A glutamate on one of the target's helices sits at the centre of this site, its acidic side chain facing a loop of the binder. The target is an ATP-binding cassette domain-containing protein from Periweissella, possibly just one domain of it, and the binder is a nanobody. All structures and binding effects described here are computed, and none has been measured.

Target sequence: MLELKKLSFAYNETDIIFKNLTKKIPYKRIGIIGSNGIGKTTLLNLIDGRDKYTGTINCSKSTFLVDFDLEKYGAFTVAEFFEMISSLKSFNSDLLYELCEKVNVNQLLDKKIKNLSKGSNKKIALLVAFASHRELLLLDEPFEAIDAASNQALMEILPRLEKELIIVSHDLGYLKCSVDKVYVMEGGKLDEL

Starting nanobody: QVQLQESGGGTVQPGGSLKLSCSAAPETTFRFRIMGWFRQAPGQEREFVAGIGSGLGFPYYADSVKGRFTISRDNAMNAVYLQMNSVKAEDTAVYYCAAYRRFGTISIPEDYDYWGQGTQVTVSS

The predicted pose of the binder on its target:
Amino acid sequence: MLELKKLSFAYNETDIIFKNLTKKIPYKRIGIIGSNGIGKTTLLNLIDGRDKYTGTINCSKSTFLVDFDLEKYGAFTVAEFFEMISSLKSFNSDLLYELCEKVNVNQLLDKKIKNLSKGSNKKIALLVAFASHRELLLLDEPFEAIDAASNQALMEILPRLEKELIIVSHDLGYLKCSVDKVYVMEGGKLDEL
Amino acid sequence: QVQLQESGGGTVQPGGSLKLSCSAAPETTFRFRIMGWFRQAPGQEREFVAGIGSGLGFPYYADSVKGRFTISRDNAMNAVYLQMNSVKAEDTAVYYCAAYRRFGTISIPEDYDYWGQGTQVTVSS
């Protein structure tokens, strides 16, 4: 899936996140745990090409970094937003419609995005990501603030997707059910749990 | 103008098996997002039996049929099937194929845009 070669990144001179991180990750689905602020989100951003770094990130898969902040679509209803997404060839509309039923999002369709809870926003963003044609999903705390029934539905959806995954989560139970291997991020290093 | 056509109805003994089929007319140019089965016994309201999506193919079942009935679909044929096993007398009803192509709730009949004419299933000795 992924190879990091001498990956180095800092936000500034005092906020050094990675220094020569070298790791080969052979698994298709991985979880990452570690303390808040240690660099888990930063790694996802670098893999998705959102920041400049030194070294090499070798990834042959198209990535989708899920942005759970839908505020810029706040004036749209959920239905309007999904109709816009469904019109794009880069998304599988059949899958999007099916997943709305599976995660019980249909009751939200008439609501404006700005009026949704954080959990509802996450569900909507996840469905868009699952419907994307991108091959590797980058998920930052996808299970947090989502109701148990919806998280159970996510556990049923993930095995059926033909996608690779990198999931950052503090919930080891959900990770173990979703991924092939869990890594621990500590001190700018990434080691198997 | 879209027509759904059921087949496979008939009489079956308790504990027996029956397979229902439903397909859209060949001139249908679009794929239904959800297809499913409802049933109606005399004097009863139409009730959800099973439904299935077109993407990953998640099946949904009413509690009364879980473990006994299996729904499947063929997206290329716009067809849906209901394998009924271990049938009971209370399964006697007219079975309706139904479909929709927009957002809706799989167990709510009012959300379905297209309906078949129904096929009778009778469970009797």
């Amino acid at each position: 899936m992924l190879e990091l070669k001498k990956l180095s990144f800092a936000y500034n001179e005092t906020d050094i996140i990675f220094k020569n991180l070298t790791k080969k990750i052979p698994y298709k689905r991985i979880g990452i745990i570690g303390s808040n602020g240690i660099g888990k989100t930063t790694l996802l951003n670098l893999i998705d090409g959102r920041d400049k770094y030194t070294g090499t990130i070798n990834c042959s898969k198209s990535t989708f970094l899920v942005d759970f902040d839908l505020e810029k679509y706040g004036a749209f209803t959920v239905a309007e937003f999904f109709e816009m997404i469904s019109s794009l060839k880069s998304f599988n509309s059949d899958l999007l419609y099916e997943l709305c039923e599976k995660v019980n999002v249909n009751q939200l369709l008439d609501k404006k995005i700005k009026n949704l809870s954080k959990g509802s926003n996450k569900k909507i963003a996840l469905l868009v990501a699952f419907a994307s044609h991108r091959e590797l999903l980058l998920l930052d705390e996808p299970f947090e603030a989502i109701d148990a029934a919806s998280n159970q539905a996510l556990m049923e959806i993930l095995p059926r997707l033909e996608k690779e995954l990198i999931i950052v989560s503090h919930d080891l139970g959900y990770l173990k059910c979703s991924v092939d291997k869990v890594y621990v991020m500590e001190g700018g290093k990434l080691d198997e749990l | 103008q879209v027509q759904l056509q059921e087949s496979g109805g008939g009489t079956v003994q308790p504990g027996g098996s029956l397979k229902l089929s439903c397909s859209a007319a060949p001139e249908t140019t679009f794929r239904f997002r959800i297809m499913g089965w409802f049933r109606q016994a005399p004097g009863q309201e139409r009730e959800f039996v099973a439904g299935i999506g077109s993407g990953l193919g998640f099946p949904y079942y009413a509690d009364s049929v879980k473990g006994r009935f299996t729904i499947s679909r063929d997206n290329a044929m716009n067809a849906v099937y209901l394998q009924m096993n271990s049938v009971k007398a209370e399964d006697t009803a007219v079975y309706y194929c139904a479909a929709y192509r927009r957002f809706g709730t799989i167990s709510i009949p009012e959300d379905y845009d297209y309906w078949g004419q129904g096929t009778q299933v009778t469970v009797s000795s």

Numbering runs sequentially along each chain, and every mutation is in the nanobody. At the start, its CDR2 loop hydrogen-bonds through the backbone to that glutamate, target Glu98, and to target Arg160. CDR1 forms salt bridges with target Asp94, while CDR3 reaches target Tyr97, Glu101 and Asn106. Each mutant is built on the best design so far and compared with it.

Problem: What happens on changing phenylalanine 58 to asparagine in CDR2?

Solution: The mutation is predicted to be severely damaging. Phe58 packs against target Glu98, Lys102, Glu156, Ile157 and Arg160, whereas the mutant cannot be placed with confidence. A small polar amide probably cannot cover the greasy parts of those side chains as a ring does.

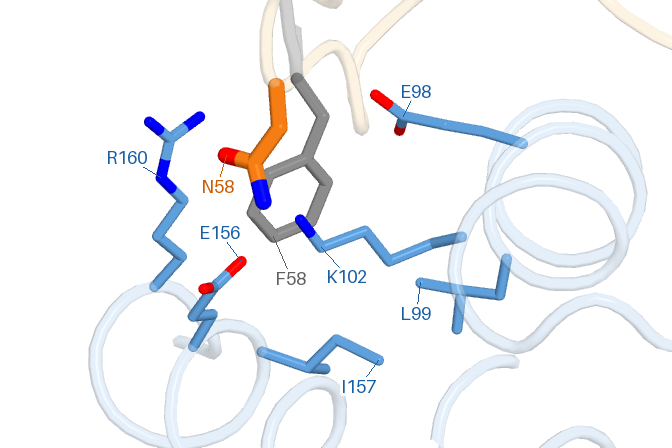
Phenylalanine 58 to asparagine, overlaid on the earlier pose near Glu98, Lys102 and Ile157, with the old side chain gray, the new one orange and target residues blue. Dashes in these pictures mark polar contacts in a single prediction; a bond that most other predictions lack is treated as absent in the text.

Problem: How does phenylalanine 103 to tryptophan, in CDR3, fare?

Solution: It is predicted to be tolerated, but is not kept. Both rings lie against target Phe82, Tyr97, Cys100 and Leu109, so this hydrophobic patch seems to accept extra bulk without rewarding it.

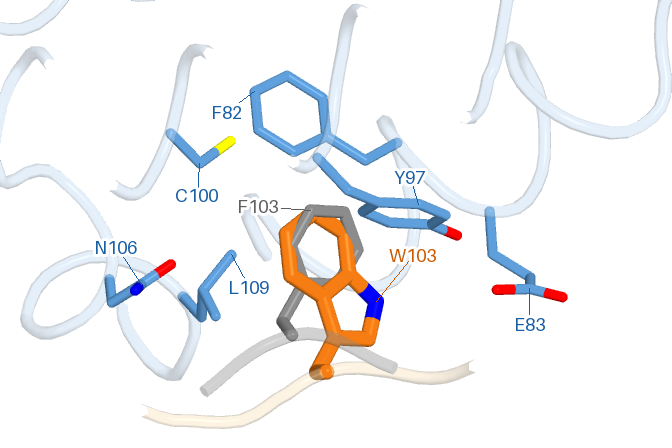
Phenylalanine 103 to tryptophan beside target Phe82, Tyr97, Cys100 and Leu109.

Problem: What follows from glycine 53 to tyrosine with tyrosine 60 to glutamate, both in CDR2?

Solution: Predicted binding is about unchanged, and the starting design stays. Where Gly53 only grazes target Glu98, Tyr53 rests on Glu98 and Glu101. Glu60, however, gives up Tyr60's packing on target Glu101 and its hydrogen bond to the target Lys102 backbone. Binder Arg31 also loses its salt bridge. Gains and losses may cancel.

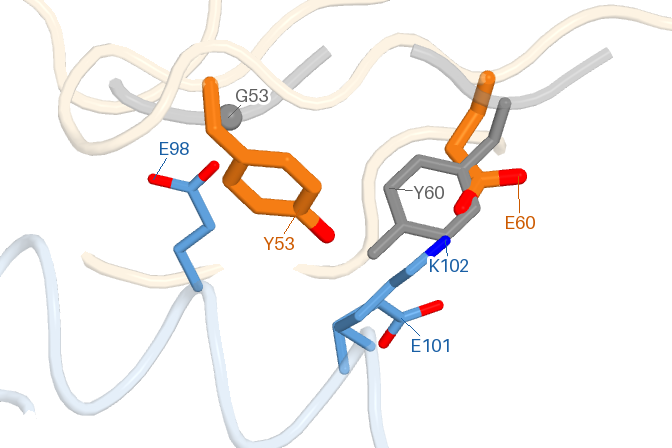
Glycine 53 to tyrosine and tyrosine 60 to glutamate, with target Glu98, Glu101 and Lys102.

Problem: What about serine 54 to arginine with phenylalanine 58 to tryptophan?

Solution: The pair is predicted to be tolerated, with no gain to carry forward. Trp58 retains all the phenylalanine's contacts, consistent with a site suited to aromatic rings. Arg54 turns a faint contact with target Asp94 into a salt bridge, and binder Arg102 gains one with target Glu83. Surface charge pairs often add little because they compete with water.

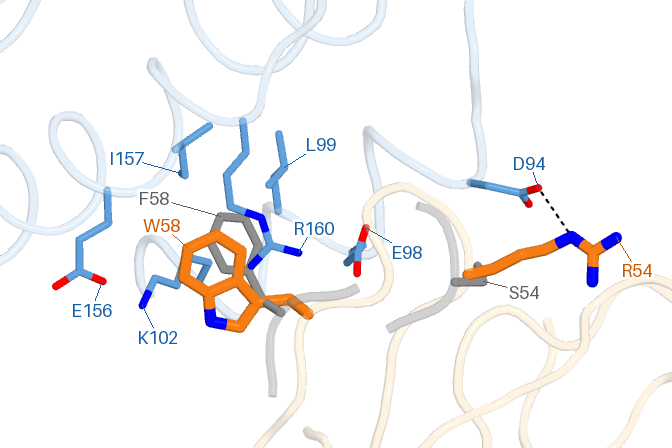
Serine 54 to arginine and phenylalanine 58 to tryptophan, near target Asp94, Glu98 and Ile157.

Problem: What is the effect of glycine 57 to arginine in CDR2?

Solution: This mutant is a far poorer predicted binder. The Gly57 backbone hydrogen-bonds to target Glu98 and Arg160, but with arginine no reliable pose emerges. The loop may need glycine's flexibility, and a positive charge beside target Arg160 could add repulsion.

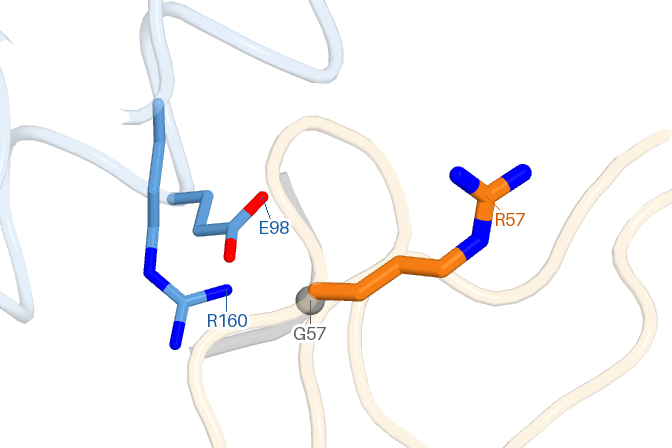
Glycine 57 to arginine beside target Glu98 and Arg160.

Problem: What does threonine 105 to serine do in CDR3?

Solution: Predicted binding hardly moves, and threonine stays. Either residue merely brushes target Glu101 and Asn106, so the lost methyl group probably contributes little.

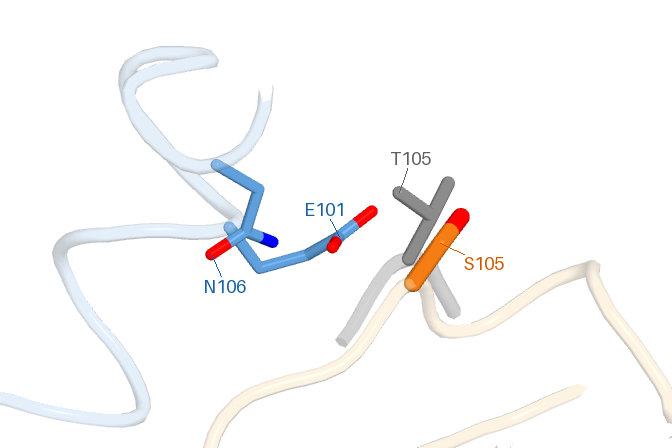
Threonine 105 to serine near target Glu101 and Asn106.

Problem: How does phenylalanine 58 to isoleucine compare?

Solution: It is predicted to weaken binding. The ring's broad contact around target Lys102 and Ile157 gives way to an uncertain pose. Isoleucine is hydrophobic but short and branched, which suggests that shape matters here as well as greasiness.

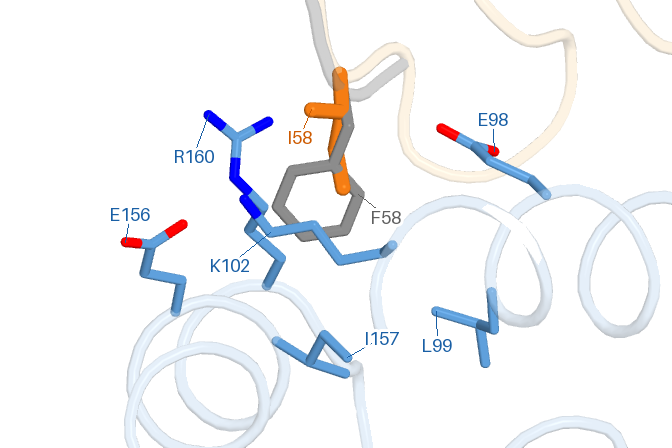
Phenylalanine 58 to isoleucine among target Glu98, Lys102, Ile157 and Arg160.

Problem: What comes of serine 54 to threonine with phenylalanine 58 to methionine?

Solution: Together they are predicted to be highly damaging. The model finds no dependable placement, so new contacts cannot be read. Ser54 scarcely meets target Asp94 and Glu98, making the lost ring at 58 the likelier cause, though neither mutation is tested alone.

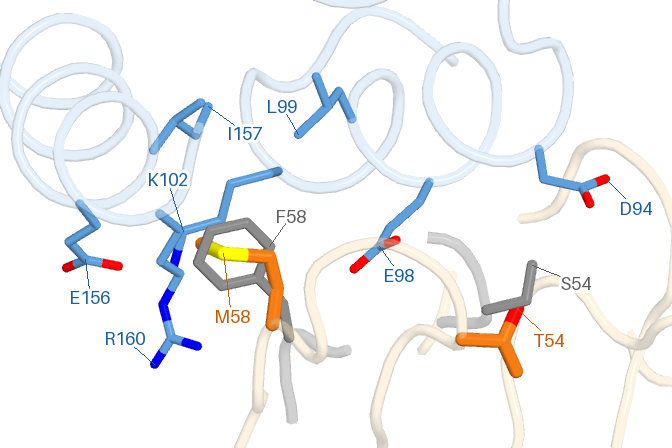
Serine 54 to threonine and phenylalanine 58 to methionine, near target Asp94, Glu98 and Ile157.

Problem: And phenylalanine 103 to methionine?

Solution: The mutation is predicted to be tolerated, leaving the starting design in place. Met103 keeps the contacts with target Tyr97 and Leu109 but loses Phe82 and Cys100. This patch apparently needs hydrophobic cover without insisting on a ring.

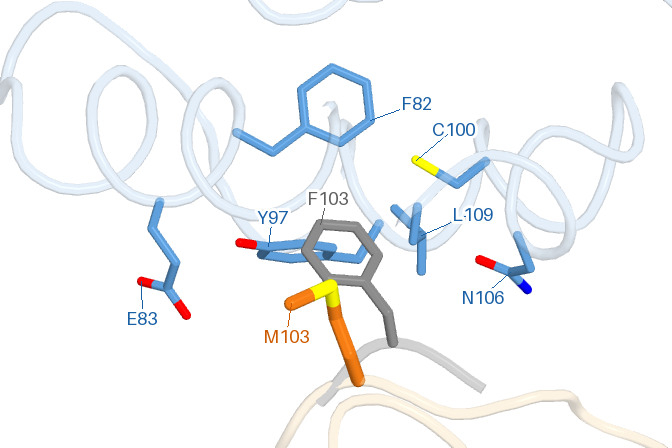
Phenylalanine 103 to methionine beside target Phe82, Tyr97, Cys100 and Leu109.

Problem: What results from glycine 55 to valine in CDR2?

Solution: It is predicted to be advantageous, and this mutant becomes the best design so far. Val55 preserves glycine's backbone hydrogen bond to target Glu98 and adds packing on target Asp94 and Leu95. Binder Leu56 also settles against target Glu98 and Leu161. The added nonpolar contact seems to outweigh the loss of binder Arg31's salt bridge and Phe58's packing on target Glu98.

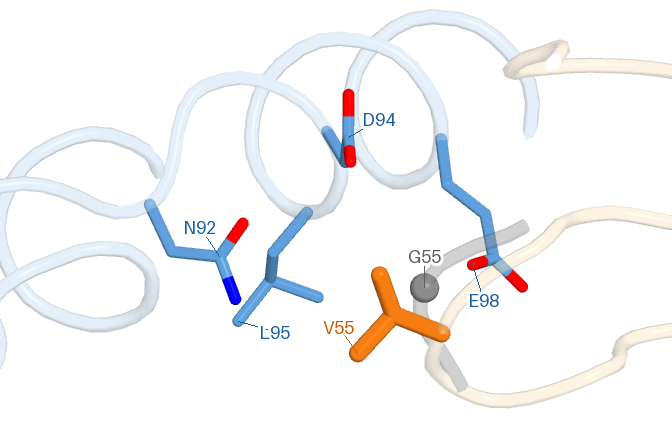
Glycine 55 to valine near target Asp94, Leu95 and Glu98.

Problem: With Val55 in place, what do arginine 102 to proline and glycine 104 to serine do in CDR3?

Solution: The mutant is a poorer predicted binder. Neither residue at binder position 102 holds a steady contact. Ser104 lacks glycine's backbone hydrogen bond to target Asn106, and binder Ile106 loses its own to target Glu101. Either mutation could be reshaping the loop.

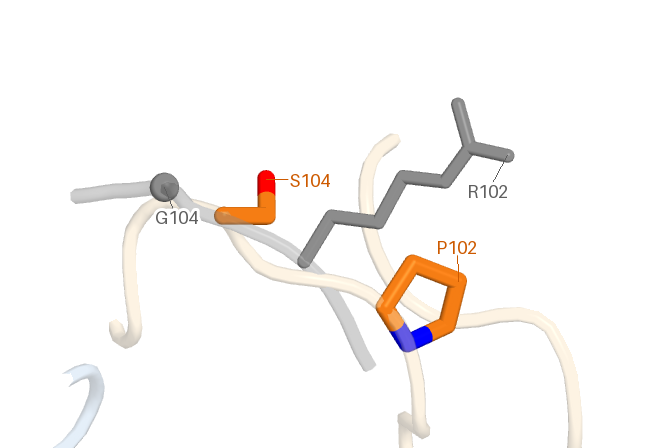
Arginine 102 to proline and glycine 104 to serine, with no target residue near enough to draw.

Problem: How does glycine 104 to serine fare alongside isoleucine 106 to threonine?

Solution: This pair is predicted to weaken binding. Thr106 still packs on target Glu101 and hydrogen-bonds to it, though isoleucine's backbone bond is gone. Ser104 again loses the bond to target Asn106. Its presence in both poorer mutants suggests, without proving, that this turn prefers glycine.

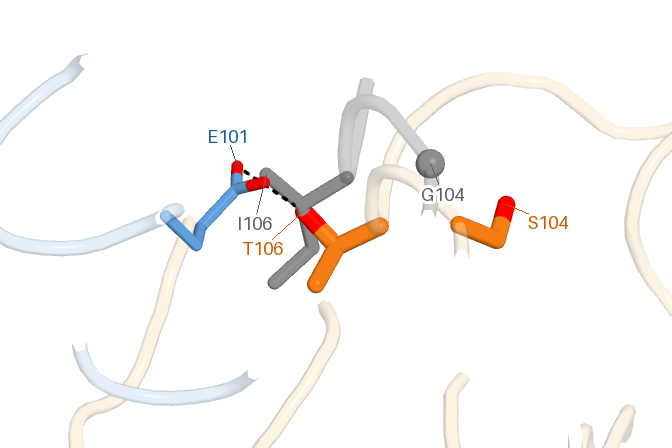
Glycine 104 to serine and isoleucine 106 to threonine, with target Glu101.

Problem: What happens with tyrosine 100 to leucine and arginine 102 to proline in CDR3?

Solution: The mutant is a far better predicted binder, and both mutations join Val55 in the best design so far. Leu100 drops tyrosine's faint contact with target Glu101, while Pro102, unlike arginine, packs on target Tyr97.

Other loops adjust too. Binder Phe32 meets target Asp94, Ile34 meets target Glu98, and Ser54 hydrogen-bonds to the target Asp94 backbone, while binder Arg33 releases target Ser93 and Asp94. Proline may stiffen CDR3 in a useful shape, but it also appears in a poorer mutant, so the credit belongs to the pair.

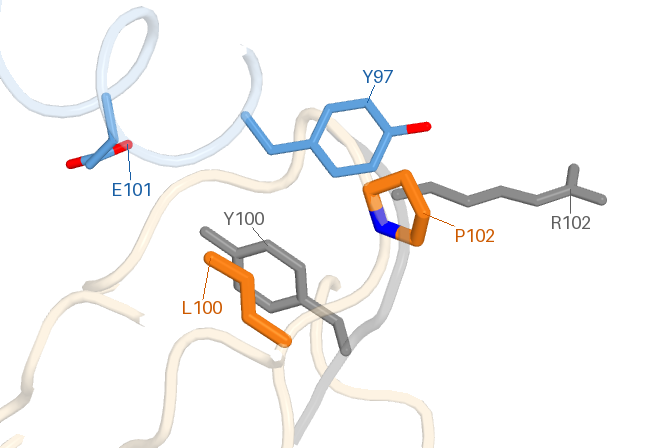
Tyrosine 100 to leucine and arginine 102 to proline, near target Tyr97 and Glu101.

Problem: On this background, what about glycine 53 to serine with glycine 57 to lysine?

Solution: Predicted binding weakens sharply. Ser53 gains packing and a hydrogen bond at target Glu98, but the backbones of Lys57 and binder Phe58 both lose their bonds to it. Lys57 retains only the bond to target Arg160. Given the arginine result, position 57 is the likelier source of trouble.

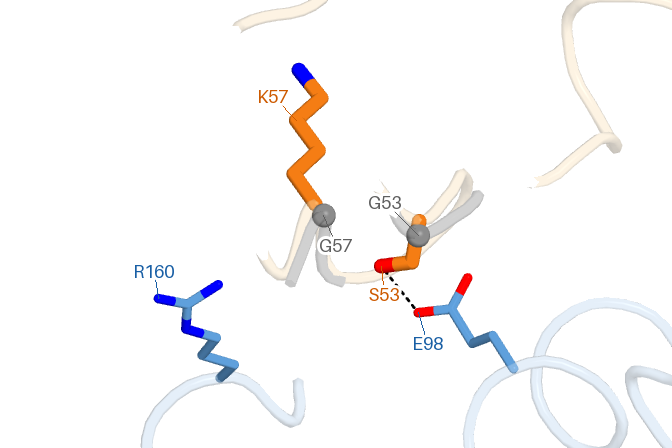
Glycine 53 to serine and glycine 57 to lysine, with target Glu98 and Arg160.

Problem: What is the effect of valine 55 to leucine with isoleucine 106 to aspartate?

Solution: The combination is predicted to be very damaging, and yields no trustworthy pose. Leucine may overfill valine's place against target Asp94 and Leu95, while aspartate brings a negative charge to where isoleucine rests on target Glu101. Their shares cannot be separated.

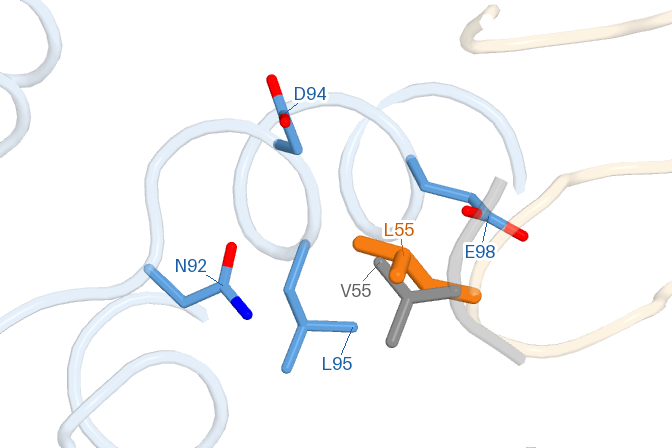
Valine 55 to leucine near target Asp94, Leu95 and Glu98.

Problem: What does valine 55 to glycine, restoring the original residue, do now?

Solution: It is predicted to weaken binding greatly. Gly55 keeps the backbone bond to target Glu98 but cannot pack on target Asp94 or Leu95. Binder Ser54 and Leu56 each lose a contact with target Glu98, so valine seems to steady its neighbours too.

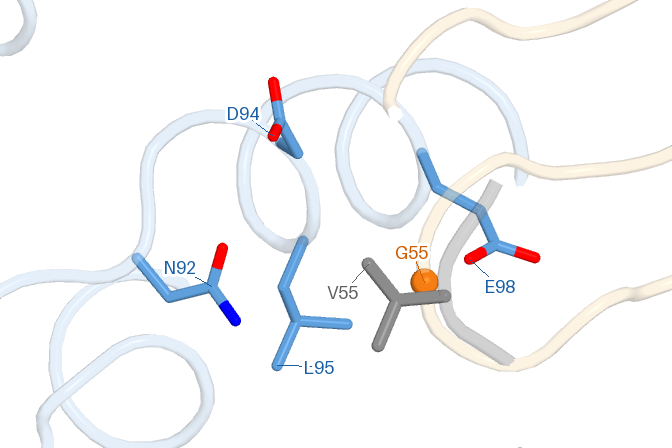
Valine 55 to glycine near target Asp94, Leu95 and Glu98.

Problem: How does tyrosine 60 to proline fare?

Solution: The result is a much poorer predicted binder. Packing on target Glu101 disappears, as do hydrogen bonds from binder Ser54 to target Asp94 and from binder Gly57 to target Arg160. Since glutamate here was tolerated in an earlier pair, proline's backbone restriction may matter more than the missing ring.

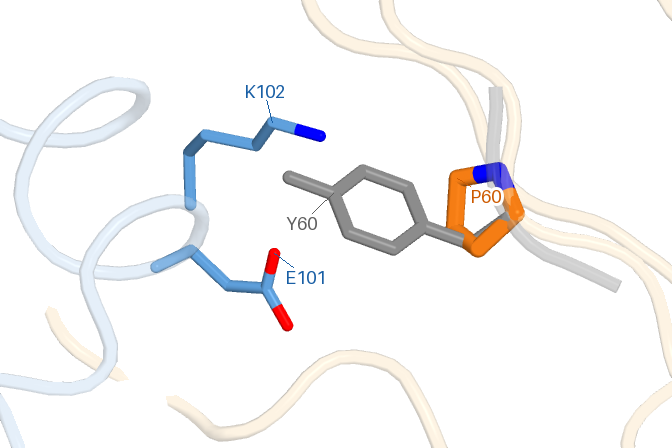
Tyrosine 60 to proline beside target Glu101 and Lys102.

Problem: What follows from isoleucine 106 to tyrosine?

Solution: This mutation is predicted to be strongly damaging. Tyr106 still packs on target Glu101 but loses the backbone hydrogen bond to it. Binder Phe32, Ile34 and Ser54 also shed contacts around target Asp94 and Glu98, suggesting that the bulky ring shifts the nanobody's seating.

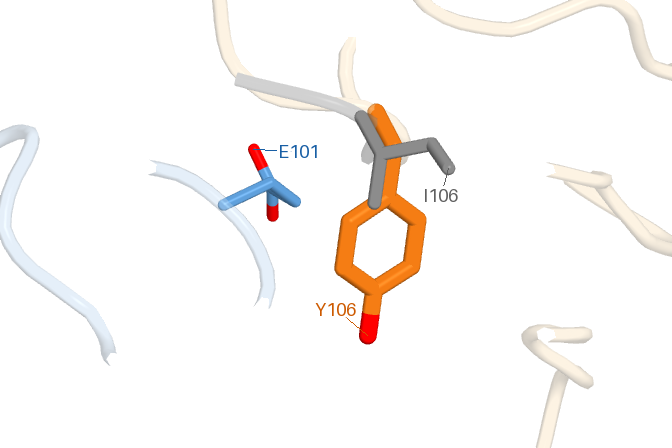
Isoleucine 106 to tyrosine beside target Glu101.

The best design overall carries glycine 55 to valine, tyrosine 100 to leucine and arginine 102 to proline. It is a far better predicted binder than the start, with a confidently modelled interface.

Final nanobody: QVQLQESGGGTVQPGGSLKLSCSAAPETTFRFRIMGWFRQAPGQEREFVAGIGSVLGFPYYADSVKGRFTISRDNAMNAVYLQMNSVKAEDTAVYYCAALRPFGTISIPEDYDYWGQGTQVTVSS

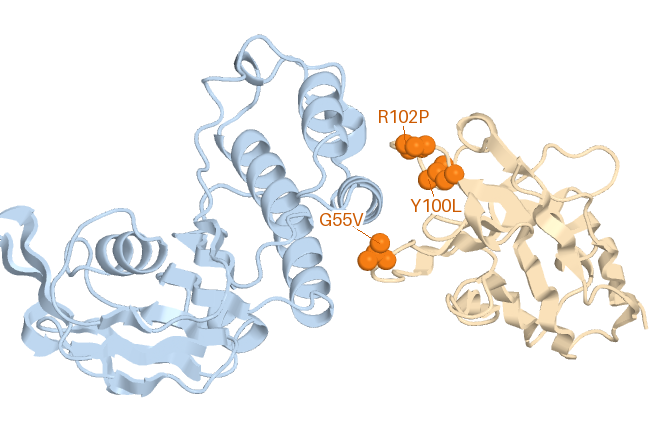
The final complex, with the target pale blue, the binder pale orange and side chains that differ from the start as orange spheres.

For this target, the predictions favor a CDR2 backbone that surrounds target Glu98 with hydrogen bonds from binder positions 54 to 58 and also holds target Arg160. Within that loop they favor a compact valine at 55 against target Asp94 and Leu95, glycine at 57, and an aromatic ring at 58 over target Lys102 and Ile157. Binder Leu56 packs in the middle of this region, though it is never varied.

In CDR3, they favor Leu100 and Pro102 together, a sizeable hydrophobic side chain at 103 against target Tyr97 and Leu109, probably glycine at 104, and isoleucine at 106 against target Glu101. They argue against long positive side chains at 57, nonaromatic residues at 58, proline at 60 and tyrosine at 106. Although the site is rich in acids, added salt bridges bring no predicted gain in the mutant that makes them, and the modelled improvements come with close packing and preserved backbone hydrogen bonds.